Researcher: The target is an ArsR-family transcriptional regulator from Thermoproteaceae, possibly a single domain of it: MIEKILGSPLRIRIILALWEMGEINATELAKRLETNYSQLISHIKLLASYGLVEERRIGRIRLVKLRNSELVKMLVNALKQADESIKRGKADVTYE

The starting minibinder is: MSEEEVLRLLARFVEEEEGDEGKAERVYREARRIFEALPDVSLSVKVALGAAYVLMEDPESFGRVLRRILALAREVAEEEEEEEQ

Here is the predicted structure of the unmutated complex.
Amino acid sequence: MIEKILGSPLRIRIILALWEMGEINATELAKRLETNYSQLISHIKLLASYGLVEERRIGRIRLVKLRNSELVKMLVNALKQADESIKRGKADVTYE
Amino acid sequence: MSEEEVLRLLARFVEEEEGDEGKAERVYREARRIFEALPDVSLSVKVALGAAYVLMEDPESFGRVLRRILALAREVAEEEEEEEQ
């Protein structure tokens, strides 16, 4: 979908998954996105350095969520609308 | 504001913040490709997607360029709301 157009599918999938699920532990997020933990953590660290994601630890558990900011809301909204636009075009071509 | 004006502003923001004409040209070219792939989204959404592209391609430019691009997206969105009323 739009993540293919932007050229970084996992990073986009992380953002959209966190938007939907809220705060989630990193191990479960890696499982849901079908990626290994090390790769997920690398992307989480990058997204956190951009101010898009927050991490906190409770013992051995690393919890991750999107930062609650207008910047994040604008990015998520744009990604969702682009994804819907692509789905409409893809669906039309697929059935015909 | 037109799509071409937006594309040029996106590239200009990158050139001003990074001092790199090659990077600015790449942003222009890739943002245009994204905009052409998404004909039915609003211009303000397209500007925000330009920010997403910069985020994914050049993490070192994130702070200054991203904020400028999102400010532009907000301005365009406000213009679109005024035109709808």

Where do they meet?

Modeller: Binder helices 3 and 4 and a nearby loop cover a largely hydrophobic target surface that includes Ile12, Tyr50, Leu71 and Ala82, with charged residues at its edges. Every structure and binding effect here is inferred by computation, not observed.

Researcher: Does Val41Ala + Ala71Glu tend to improve or spoil predicted binding?

Modeller: It tends to spoil it, and no reliable complex emerges. Binder loop residue Val41 only grazes target Gln81, Ala82 and Ser85, and Ala71 in helix 4 has no lasting contact, so the contacts explain little.

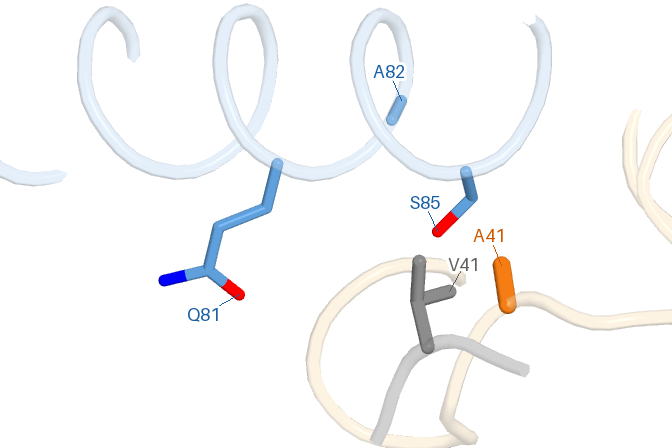
Val41Ala beside target Gln81, Ala82 and Ser85, with the old side chain gray, the new one orange and target residues blue. Here and below, any dashes link polar atoms that lie close in one sampled model; the discussion ignores those that don't recur across predictions.

Researcher: Rate Leu49Ala + Asp58Met as positive, negative or null for predicted affinity.

Modeller: Negative, most likely, again without a dependable pose. Binder Leu49 in helix 3 rests on target Ala78, Leu79 and Ala82, so alanine may leave a hollow. Loop residue Asp58 has no stable partner.

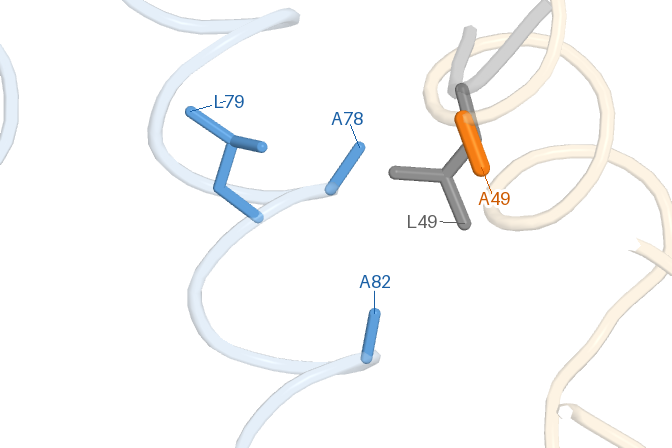
Leu49Ala, overlaid on the starting pose, with target Ala78, Leu79 and Ala82.

Researcher: Is Leu38Phe + Glu57Asn tolerated without loss of affinity?

Modeller: Yes, and predicted affinity even improves, making this the current lead. In the binder loop, Phe38 keeps leucine's contacts with target Ala82 and Ile86 and adds Ile5 and Ser85. In helix 3, Asn57 hydrogen-bonds to the target Leu6 backbone, where glutamate had no partner. Either could help.

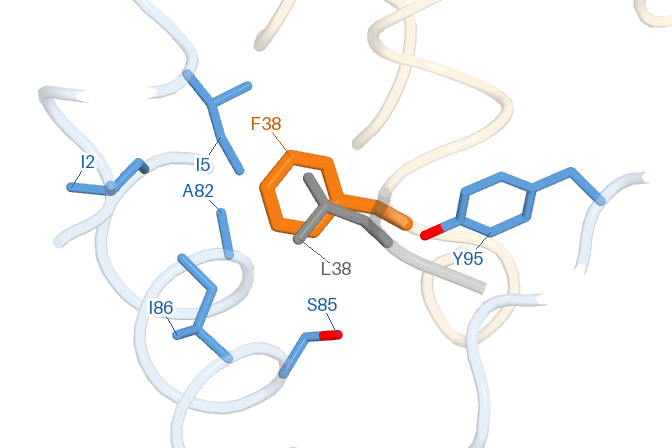
Leu38Phe among target Ile2, Ile5, Ala82, Ser85 and Ile86.

Researcher: Does Glu36Arg + Val45Thr + Leu66Gln help or hurt?

Modeller: It is predicted to help, and all three mutations carry forward. Binder Thr45, valine's polar lookalike in helix 3, still touches target Ala78 and Gln81 and adds a hydrogen bond to the latter. Position 66 in helix 4 shifts from target Tyr50 to Leu71. Position 36 stays unengaged.

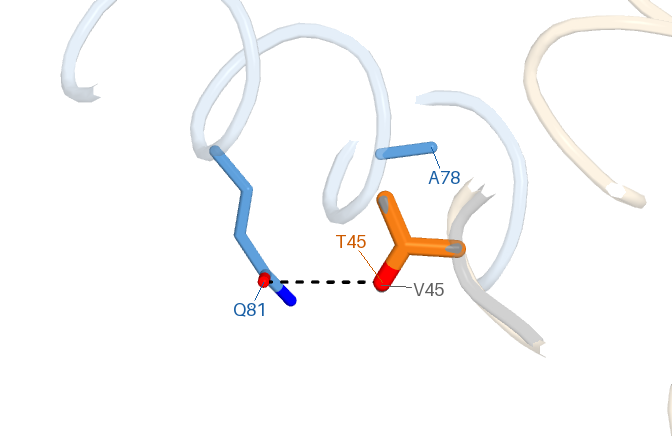
Val45Thr with target Ala78 and Gln81.

Researcher: How would you rate Asn57Leu + Gln66Glu?

Modeller: Strongly negative in the predictions. Leucine's side chain cannot make the hydrogen bond to target Leu6. Binder Glu66 still meets target Leu71, perhaps putting charge in an unwelcome hydrophobic setting. The binder also loses backbone bonds to target Arg11 and Tyr50.

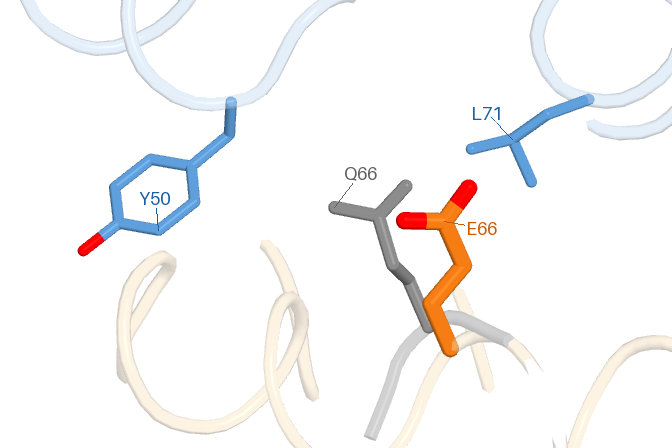
Gln66Glu near target Tyr50 and Leu71.

Researcher: Is Asp40Met + Ala51Glu tolerated?

Modeller: No, predicted affinity falls sharply, with no trustworthy pose. Binder loop residue Asp40 hydrogen-bonds to target Ser85 and pairs with Arg88, roles methionine cannot fill. Ala51 in helix 3 skims target Leu75, so glutamate might bury a charge.

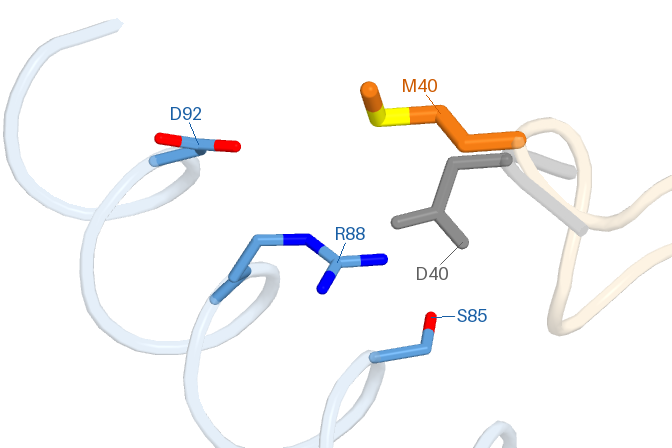
Asp40Met, overlaid on the lead's pose, with target Ser85, Arg88 and Asp92.

Researcher: Does Leu70Asn + Arg74Gln improve or spoil binding?

Modeller: It spoils modelled binding badly. In binder helix 4, Leu70 lies against target Glu70 and Met74, whereas asparagine only brushes Leu71 and Met74. Neutral Gln74 gives up arginine's salt bridge to target Glu70. Both losses plausibly matter.

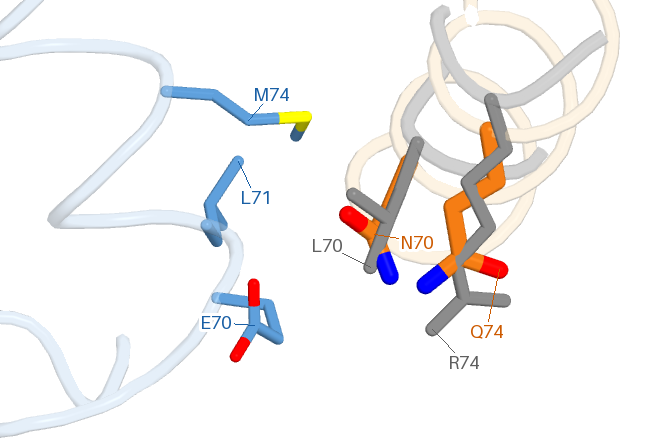
Leu70Asn + Arg74Gln facing target Glu70, Leu71 and Met74.

Researcher: Rate Leu55Ile + Pro59Asp.

Modeller: Negative, the predictions suggest. Binder Ile55 in helix 3 keeps the backbone bond to target Arg11 but loses leucine's packing against Leu47 and Leu52, perhaps because it branches earlier. Pro59 in helix 4 nestles against target Leu46 and Tyr50, while aspartate hardly reaches Tyr50.

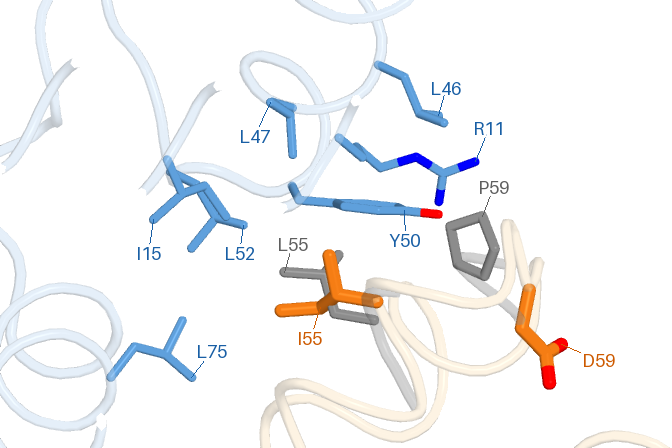
Leu55Ile + Pro59Asp with target Arg11, Leu46, Leu47, Tyr50 and Leu52.

Researcher: Does affinity survive Pro59Glu + Gln66Met + Ala73Asn?

Modeller: No, it is expected to drop. Along binder helix 4, Glu59 loses proline's packing and backbone bond to target Tyr50, and Met66 loosens from Leu71, although Asn73 sits closer against Met74 than alanine. Hydrogen bonds to target Arg11 and Leu6 also disappear.

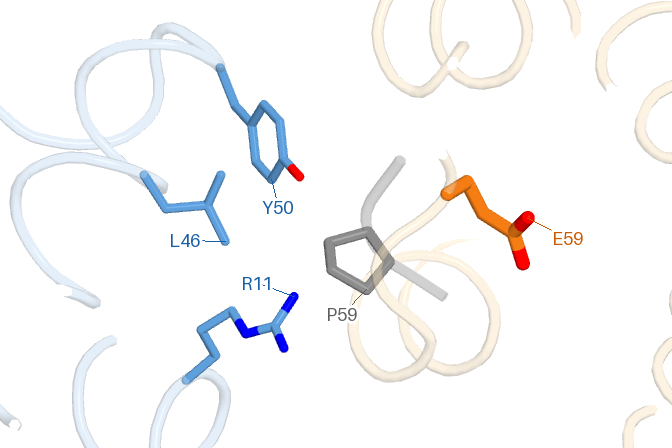
Pro59Glu near target Arg11, Leu46 and Tyr50.

Researcher: Does Phe38Tyr + Pro59Glu help or hurt?

Modeller: It hurts predicted binding greatly. Binder Tyr38 keeps most ring contacts, but both it and Asp40 lose target Ser85. This time Glu59 retains proline's contacts and adds a salt bridge to target Arg11, so lost packing cannot fully explain position 59. Proline's rigidity may matter, or the added hydroxyl may fit poorly.

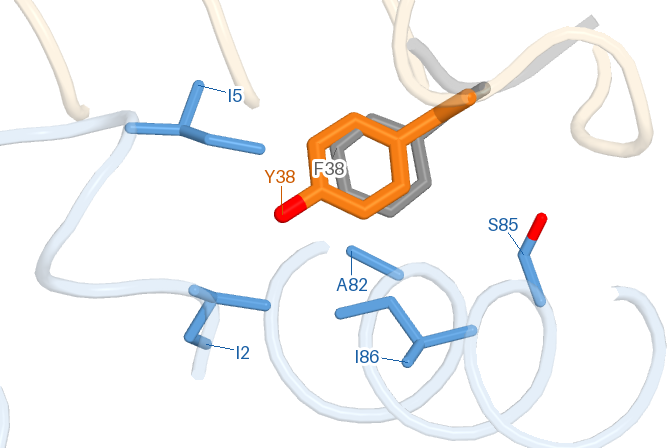
Phe38Tyr among target Ile2, Ile5, Ala82, Ser85 and Ile86.

Researcher: What is your rating for Ala37Met + Ala48Gly?

Modeller: Positive for predicted affinity, and this becomes the current lead. Unlike alanine, binder Met37 in helix 2 reaches target Ile5, and its backbone bonds to that of Asp92. Gly48 in helix 3 relinquishes packing on target Met74, and Thr45 loses its hydrogen bond. Methionine's reach is a plausible explanation, though untested alone.

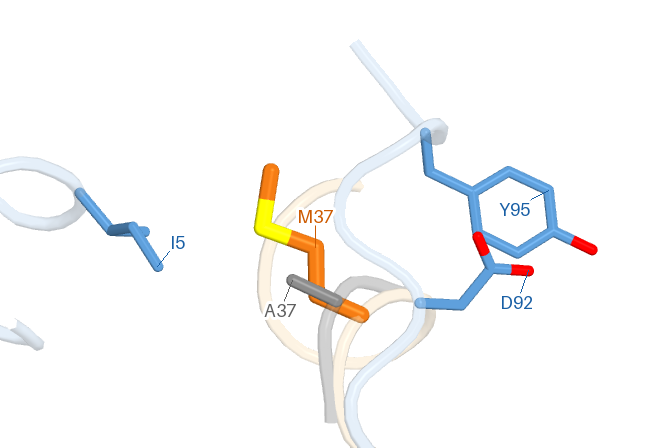
Ala37Met with target Ile5, Asp92 and Tyr95.

Researcher: Is Val41Leu + Val54Leu tolerated?

Modeller: Yes, computed affinity even rises, and both mutations stay. The longer Leu41 turns the binder loop's glancing touch into packing against target Gln81 and Ala82. Position 54 in helix 3 has no persistent contact either way, so any contribution is probably indirect.

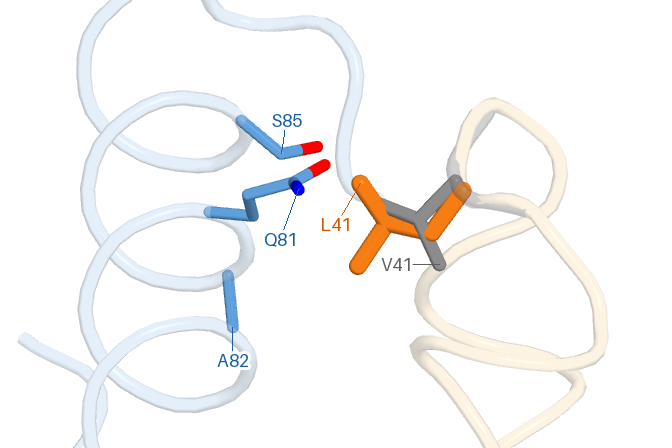
Val41Leu beside target Gln81, Ala82 and Ser85.

Researcher: Does Asp40Lys + Leu55Val improve or spoil binding?

Modeller: It is predicted to spoil it. Binder Lys40 loses aspartate's contacts with target Ser85 and Lys90, possibly repelled by the basic residues there. The shorter Val55 keeps target Arg11 and Leu52 but trades Leu47 for Leu75.

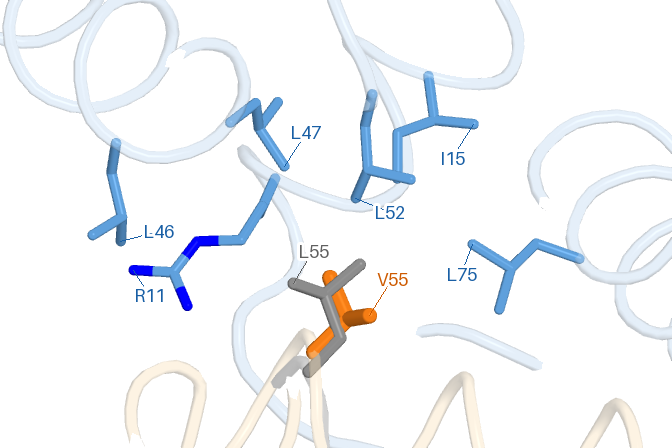
Leu55Val with target Arg11, Leu47, Leu52 and Leu75.

Researcher: Rate Met37Ala + Gly48Ala + Leu49Ala.

Modeller: Negative, as modelled. Binder Ala37 keeps the backbone bond to target Asp92 but no longer reaches Ile5. Ala48 regains target Met74, while Ala49 loses Ala82 and scarcely touches Ala78. The two shortened side chains probably leave the interface underfilled.

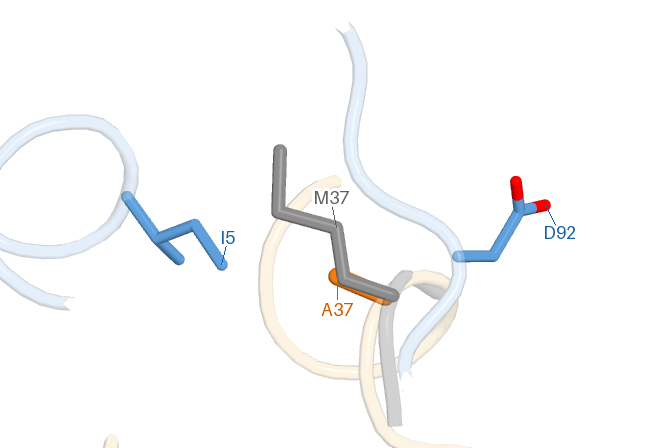
Met37Ala near target Ile5 and Asp92.

Researcher: Is Leu49Met + Asn57Leu tolerated?

Modeller: No, the predicted loss is large. Binder Met49 holds target Ala82 but lets go of Ala78, and Leu57 again forfeits the hydrogen bond to target Leu6. Both Leu57 mutants fare badly, which hints that this bond matters, although each carries another mutation.

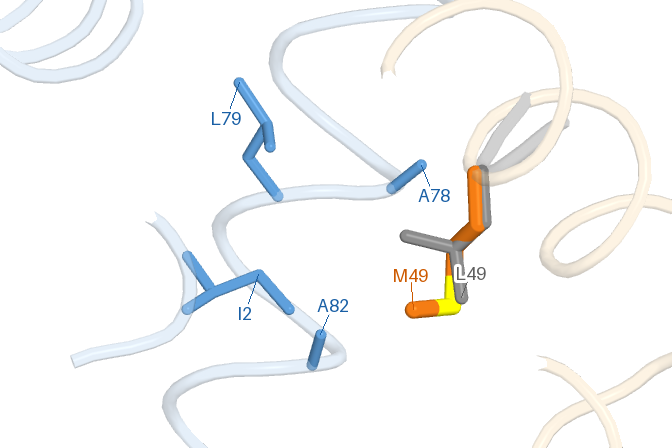
Leu49Met with target Ile2, Ala78, Leu79 and Ala82.

Researcher: Does Leu41Tyr + Leu55Phe help or hurt?

Modeller: It hurts considerably in the predictions. Binder Tyr41 adds hydrogen bonds to target Gln81, Ala82 and Ser85, and Phe55 adds packing against Arg11 and Tyr50. However, binder Asp40 loses target Ser85 and Lys90, and Thr45 loses Gln81. The bulky rings may gain contacts by displacing their neighbours.

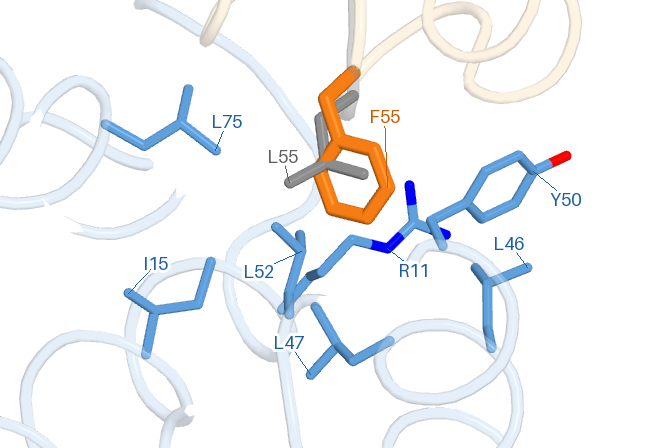
Leu55Phe among target Arg11, Leu47, Tyr50 and Leu52.

Researcher: How does Phe38Leu + Gly48Ala + Leu49Ala rate?

Modeller: Strongly negative for predicted affinity. Binder Leu38 keeps target Ala82 and Ile86 but loses Ile2, Ser85 and Ala91, and Met37's backbone bond goes. The alanines behave as before. This mutant falls further than the one combining them with Met37Ala, suggesting the ring matters more than the methionine.

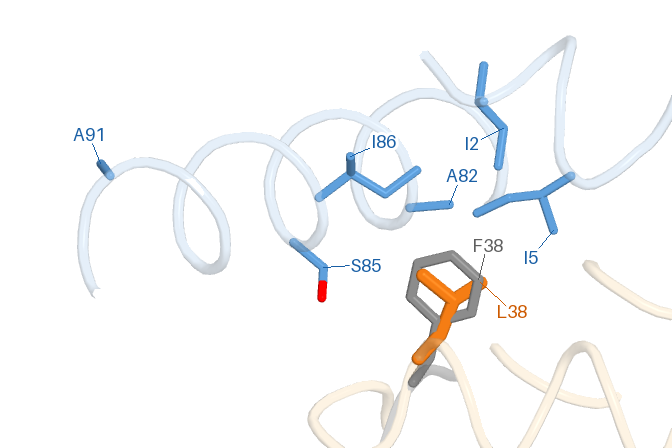
Phe38Leu among target Ile2, Ala82, Ser85, Ile86 and Ala91.

Researcher: Which design is best overall?

Modeller: The one carrying Glu36Arg + Ala37Met + Leu38Phe + Val41Leu + Val45Thr + Ala48Gly + Val54Leu + Glu57Asn + Leu66Gln. It is predicted to bind far better than the start, with a confidently modelled interface: MSEEEVLRLLARFVEEEEGDEGKAERVYREARRIFRMFPDLSLSTKVGLGAAYLLMNDPESFGRVQRRILALAREVAEEEEEEEQ

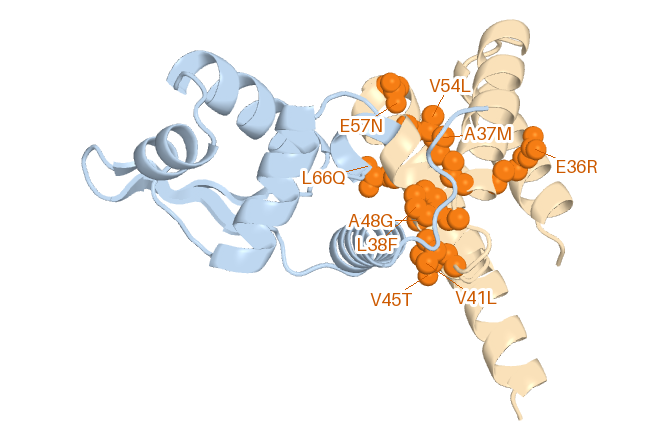
The final complex, with the target pale blue, the binder pale orange and side chains that differ from the start as orange spheres.

Researcher: What does this target want from a binder?

Modeller: The predictions favor well-fitted hydrophobic side chains, though the mutations always come in groups. On one side, binder Met37, Phe38, Leu41 and Leu49 cover target Ile2, Ile5, Ala78, Ala82 and Ile86. On the other, binder Leu55, Met56, Pro59 and Phe62 cover target Ile12, Leu46, Leu47, Tyr50 and Leu52, with backbone bonds to Arg11, while binder Leu70 rests against target Glu70.

They also favor specific polar partners: binder Asp40 for target Ser85, Asn57 for the Leu6 backbone and Arg74 for Glu70. They disfavor removing those partners, shrinking binder positions 38 or 49, putting acids at 59 or 66, and placing aromatic rings at 41 and 55 together, even though those rings add contacts.